Substitutions in a nanobody directed against a trypanosomatid BolA-like protein

The target is a small BolA-like protein from the Trypanosomatidae. The site of interest comprises its N-terminus, the helix that follows, and a neighbouring β-strand. All structures and binding effects described here are inferred by computation, and none has been observed experimentally.

The target sequence is: MSSIQNTIVSRIHEAFQPAELEVTEISAEEAKYNVRIVSAAFADVPLIQRHRMVNDLFGEELRSGTIHALSISAKPPPS

The starting binder, a nanobody of 122 residues, is: QVQLVESGGGLVQAGASLRLSCAASGSSINDDYAQFGWYRQAPGKQRELVAAISSDGSSTNYADSVKGRFTISRDRAKNMVYLQMNSLKPEDTAVYYCNFELRKDRLIRFSWGQGTQVTVSS

Folding the sequences together gives this model.
Amino acid sequence: MSSIQNTIVSRIHEAFQPAELEVTEISAEEAKYNVRIVSAAFADVPLIQRHRMVNDLFGEELRSGTIHALSISAKPPPS
Amino acid sequence: QVQLVESGGGLVQAGASLRLSCAASGSSINDDYAQFGWYRQAPGKQRELVAAISSDGSSTNYADSVKGRFTISRDRAKNMVYLQMNSLKPEDTAVYYCNFELRKDRLIRFSWGQGTQVTVSS
């Protein structure tokens, strides 16, 4: 497992305390990752705002290319 | 997808015992790389690890604050994880969460239950 995956896990846990979290390394060579997050933090939050919340956690990595692409699924828990 | 349902919480006096149960279902719950745990979160505090157990039950880990008082165990046949809590103290008051963790290949997966309240009165 890459140190980037562990960084992603740690920051998402701290920020969103998710009920479910899945982090997949799509390609280490291309620095492409997928995250699936289920968190109450996304309740009543529009989809665009959810993606902004997640992307803001990794602004430096996305600018530097340490993370080249981050695919996001961000949902509230089922009601 | 892994689902976890906690039960067994309640209000007890200091010095009492409680046993928490966690029913696990879904794929991968018996994977060799899977681990189960109990975490707790008191009001205004960070969620902290209480105890963890490997999928086959052979490895356990405990927070210093509960060593000698709490025991984690797993019934693989029934897909249950237990936390036996003895000699309870008011500082053990928290919501207790069952946790599943899988770290395998390129995948990291976590699941959490909804929690069960434990309140220990003095």

Numbering is sequential along each chain rather than by an antibody scheme. In the starting model, the binder's CDR3 loop runs alongside the target strand: Arg106, Ile108, Phe110 and framework Trp112 form backbone hydrogen bonds with target Glu25, Val23, Leu21 and Ala19, respectively. The side chains of Ile108, Phe110 and Trp112 face the target helix, while binder Arg109 forms a salt bridge with target Glu22. Each variant is made from, and compared with, the best design so far, termed the reference.

The substitution D105S, in CDR3, is predicted to improve on the starting reference. Aspartate only grazes target Met1, and serine lies just as loosely near Met1, Gln5 and Glu25, while binder Arg106 stops packing against Glu25. These contacts do not explain the gain, although removing a negative charge near Glu25 may help. This variant becomes the reference.

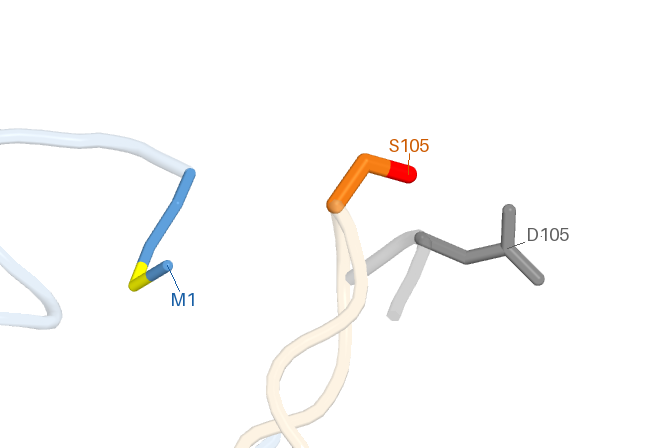
D105S beside target Met1, with the old side chain in gray, the new one in orange and target residues in blue. Each close-up shows one of several predicted models, with close polar atoms joined by dashes; some don't hold up in repeat predictions, and the text doesn't count them.

The modelled affinity conferred by L107W trails that of the reference. Leucine rests against target Glu22, whereas tryptophan lies on Thr24. Binder Arg103 also loses its hydrogen bond to target Asn6, and Ile108 its packing on target Val9, suggesting that the bulky indole shifts the loop. Leucine is retained.

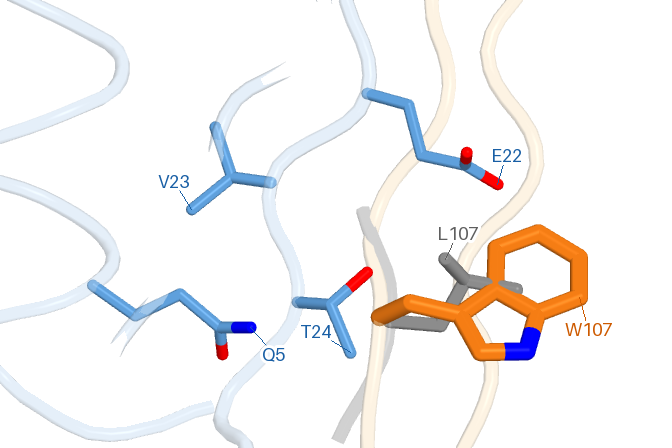
L107W with target Gln5, Glu22, Val23 and Thr24.

The R103L variant is expected to bind far worse. In the reference, this CDR3 arginine lies against target Met1 and hydrogen-bonds to Asn6; with leucine, the complex cannot be modelled reliably. A shorter, nonpolar side chain cannot supply that bond, which may help secure the loop to the helix. Arginine stays.

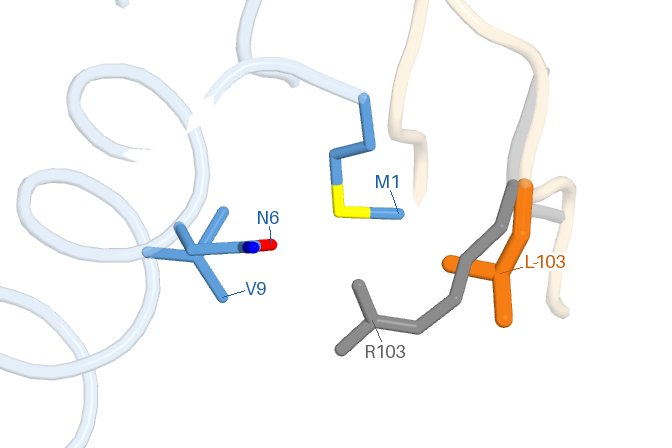
R103L with target Met1, Asn6 and Val9.

With R106K and I108F together, the binder is predicted to bind more strongly. Lys106 keeps the backbone bond to target Glu25 and also packs against it. Phe108 preserves the bond to target Val23 and the contacts with Met1 and Val9, but exchanges Gln5 for Leu21, plausibly filling the hydrophobic space between helix and strand more completely.

Nearby, the backbone of binder Ser105 gains a hydrogen bond to target Gln5, Arg109 packs on target Glu22, and Phe110 withdraws from target Val9 and the Leu21 side chain. This comparison alone cannot divide the credit, and both substitutions enter the reference.

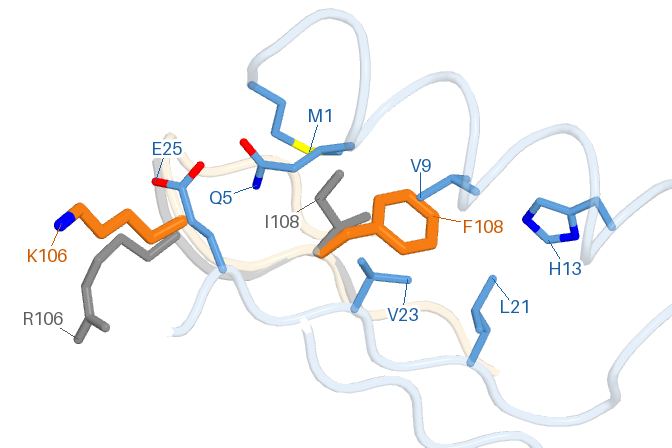
R106K and I108F with target residues including Met1, Val9, Leu21 and Glu25.

In the S105H variant, computed binding is diminished. The backbone hydrogen bond from position 105 to target Gln5 disappears, and histidine makes only glancing contact with Met1, Gln5 and Glu25. Its ring may disturb the local backbone while offering nothing in return, and serine is kept.

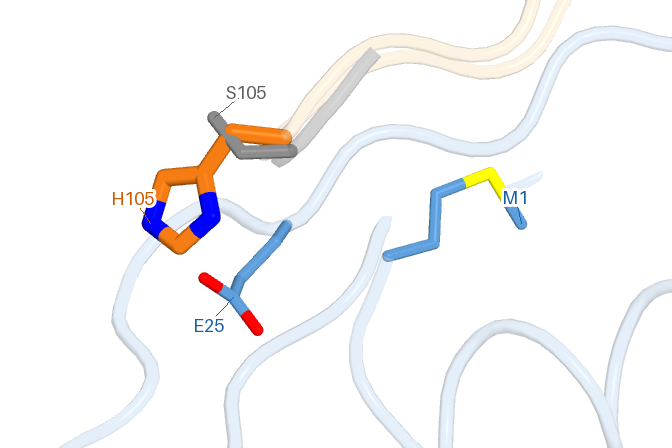
S105H with target Met1 and Glu25.

For K104R, predicted affinity shows no real departure from the reference. Lysine and arginine alike merely brush target Met1, so this CDR3 position seems indifferent to which basic residue it carries. The reference keeps lysine.

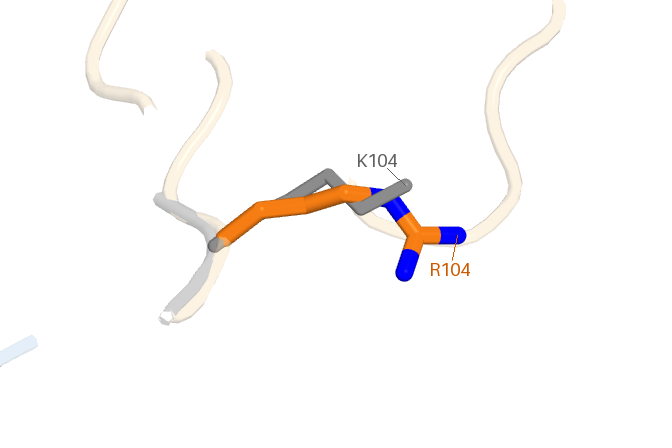
K104R, with no target residue near enough to be drawn.

The modelled affinity conferred by K106S with F108V falls far below that of the reference. No dependable binding arrangement emerges. Both side chains are shortened, which would be expected to weaken the packing on target Glu25 and on the patch formed by Met1, Val9 and Leu21. Their effects cannot be separated, and neither is adopted.

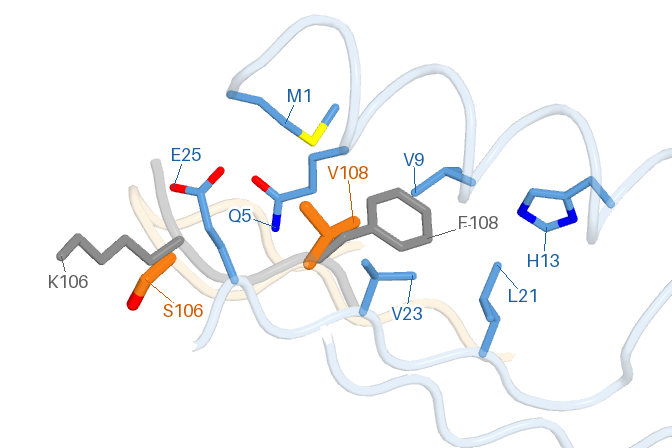
K106S and F108V with target residues including Met1, Val9, Leu21 and Glu25.

The variant combining K104R and F108L probably binds worse, according to the model. Arg104 has no persistent contact with the target. Leu108 keeps the backbone bond to target Val23 and packs on Gln5 and Val9, but loses Met1 and Leu21. Binder Phe110 returns to target Val9 and Leu21, and Arg109 ceases to pack on target Glu22. Since K104R alone is neutral, loss of the aromatic ring is the likelier cause. The pair is discarded.

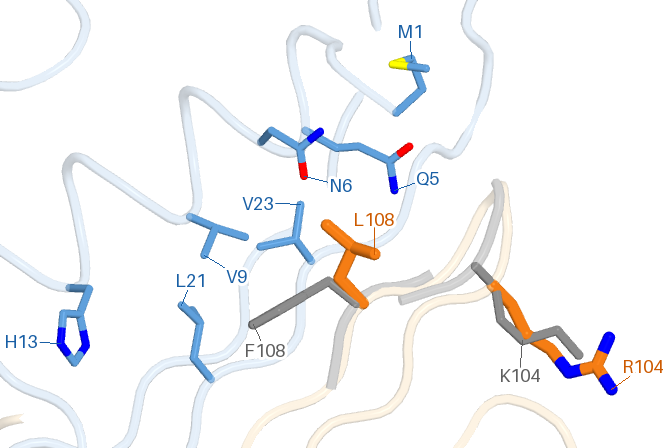
K104R and F108L with target residues including Met1, Gln5, Val9 and Leu21.

With S105G, the binder is expected to bind much less strongly. Glycine barely meets target Met1 and Gln5, and the backbone bond to Gln5 passes from position 105 to binder Lys106. So small a rearrangement hardly accounts for the size of the decline; glycine's flexibility may make the bound loop conformation costlier to hold. Serine remains.

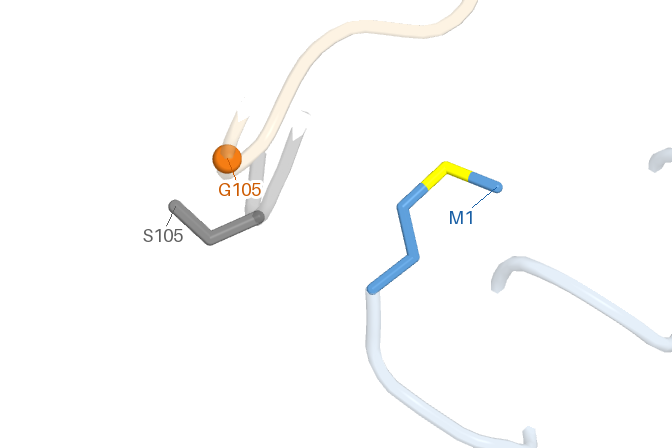
S105G beside target Met1.

In the variant carrying F110I and S111G, computed binding is reduced. Isoleucine maintains the backbone bond to target Leu21 and packs against that residue, but gives up phenylalanine's contact with His13. Position 111 stays at the fringe of target Ala19 and Glu20, and binder Arg109 loses its packing on target Glu22. Either the branched side chain or a more flexible strand could be responsible, and neither substitution is kept.

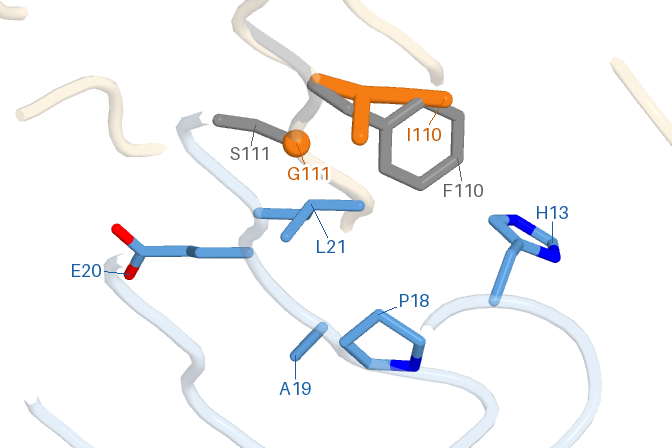
F110I and S111G with target His13, Pro18, Ala19, Glu20 and Leu21.

For K106R, predicted affinity is essentially level with the reference. Both residues pack against target Glu25 and pair with its backbone, as suits long, basic side chains beside an acidic one. Because this reverses half of the earlier R106K and I108F pair without penalty, that gain is best attributed to Phe108. Lysine is retained.

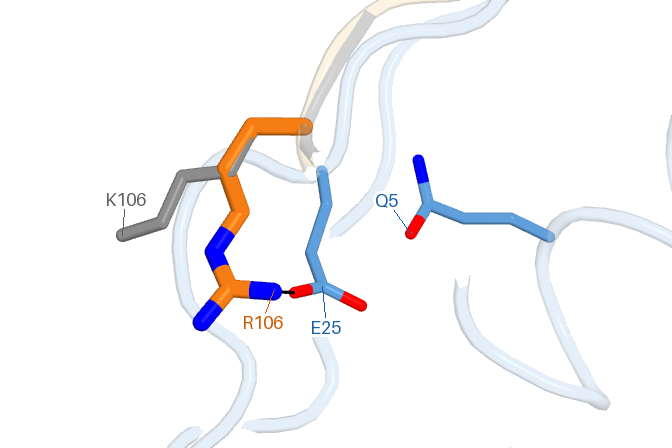
K106R with target Gln5 and Glu25.

The modelled affinity conferred by L107V roughly equals that of the reference. Leucine's packing on target Glu22 gives way to faint contacts along the strand and with Met1 and Gln5, and binder Lys106 no longer packs on target Glu25. Those packing contacts appear dispensable, and position 107 seems to tolerate a smaller aliphatic residue better than tryptophan. The reference is unchanged.

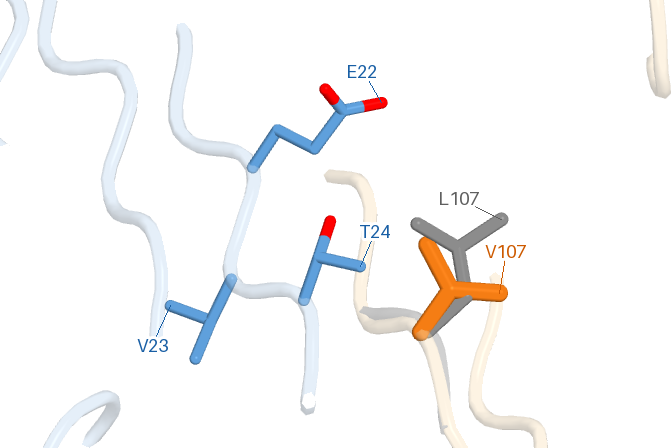
L107V with target Glu22, Val23 and Thr24.

The variant with K106A and S111D is predicted to bind far worse. It yields no trustworthy model of the complex. Alanine removes a positive charge beside target Glu25, while aspartate adds a negative one where serine skirted target Ala19 and Glu20. Either could be unfavourable along this acidic strand, and both are rejected.

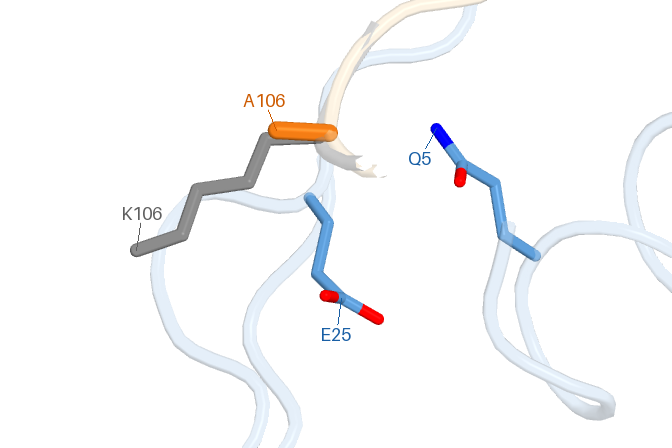
K106A with target Gln5 and Glu25.

With F108W, the binder is expected to bind much more weakly. Phenylalanine sits among target Met1, Val9 and Leu21, whereas the tryptophan variant cannot be placed on the target with confidence. The indole is probably too large for this space and may prise apart the backbone pairing with target Val23. Phenylalanine stays.

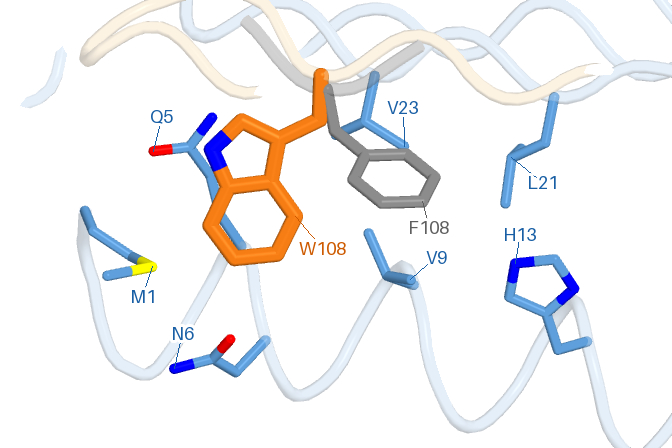
F108W with target residues including Met1, Val9, Leu21 and Val23.

In the F110A variant, computed binding is enhanced. Alanine retains the backbone bond to target Leu21 but surrenders the packing on His13, and binder Arg109 stops packing on target Glu22. The binder's framework now engages: Tyr39 packs on target His13, Arg47 hydrogen-bonds to the same histidine, and Gln41 hydrogen-bonds to target Gln17. The phenyl ring may have been holding this surface away from the target, and the earlier isoleucine, which brought no such contacts, may still have been too bulky. This variant becomes the reference.

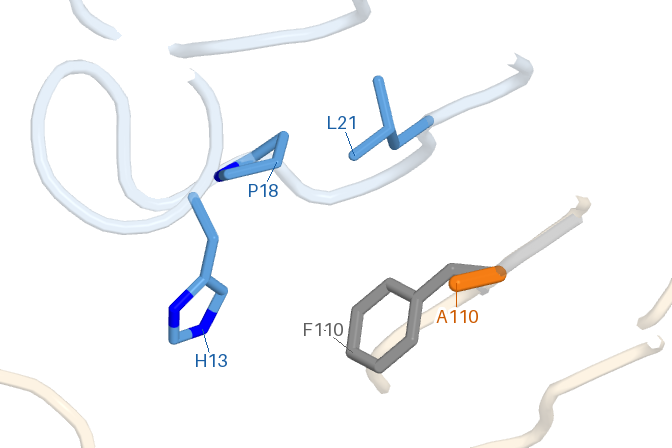
F110A with target His13, Pro18 and Leu21.

For R103L with K106H, predicted affinity declines sharply from the reference. No credible complex is obtained, and the side chains that met target Met1, Asn6 and Glu25 are both replaced. R103L alone was already highly damaging in an earlier background, so little can be concluded about histidine. Neither is carried forward.

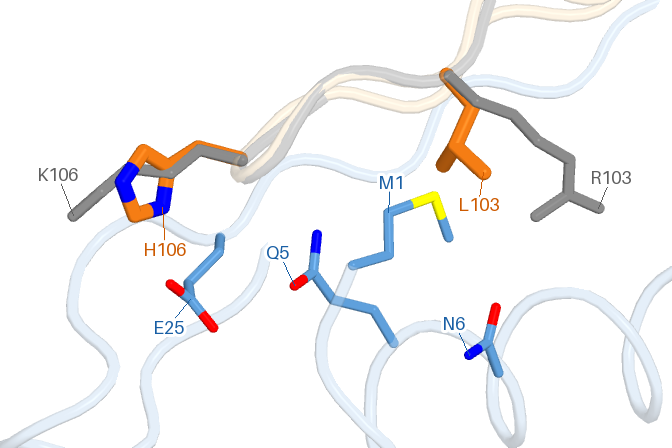
R103L and K106H laid onto the earlier design's pose, with target Met1, Gln5, Asn6 and Glu25.

The modelled affinity conferred by K106F with F108H falls well short of the reference. Both backbone bonds survive, but Phe106 does not pack on target Glu25, and His108 touches target Met1 and Val9 without reaching Leu21. The framework contacts of Tyr39, Gln41 and Arg47 are also lost. A polar ring in a hydrophobic space and the loss of charge beside Glu25 are both plausible causes, and the pair is not adopted.

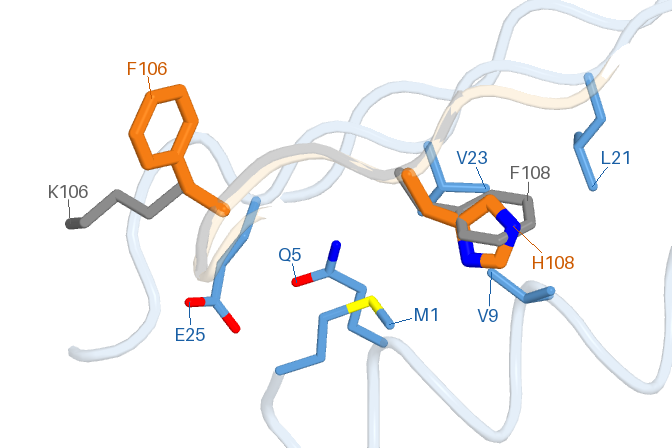
K106F and F108H with target residues including Met1, Val9, Leu21 and Glu25.

The best design overall therefore carries D105S, R106K, I108F and F110A. Its interface is modelled with confidence, and it is predicted to bind far better than the starting nanobody.

Its sequence is: QVQLVESGGGLVQAGASLRLSCAASGSSINDDYAQFGWYRQAPGKQRELVAAISSDGSSTNYADSVKGRFTISRDRAKNMVYLQMNSLKPEDTAVYYCNFELRKSKLFRASWGQGTQVTVSS

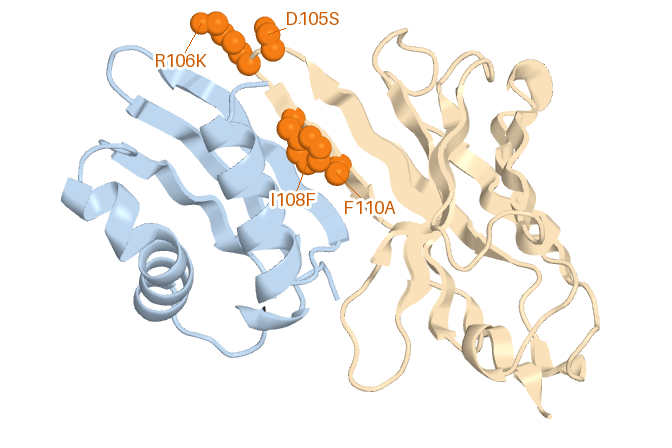
The final complex, with the target in pale blue, the binder in pale orange and the side chains that differ from the start as orange spheres.

For this target, the predictions favour a binder that extends the β-sheet through backbone bonds from positions 106, 108, 110 and 112. Position 108 prefers phenylalanine, which spans target Met1, Val9 and Leu21. Position 110 does best with alanine, apparently allowing framework Tyr39, Gln41, Gln46 and Arg47 to meet the region around target His13 and Gln17. Arginine is favoured at 103 for target Asn6, serine at 105, and lysine or arginine at 106 beside target Glu25. Position 107 accepts leucine or valine, and 104 either basic residue. Binder Arg109, paired with target Glu22, and Trp112, lying on target His13, Pro18 and Ala19, also carry the interface but were never varied.

The predictions disfavour tryptophan at 107 or 108, leucine at 103, and glycine or histidine at 105. Smaller or polar residues at 108, loss of the basic residue at 106, and glycine or aspartate at 111 also merit caution, although that evidence comes chiefly from paired substitutions.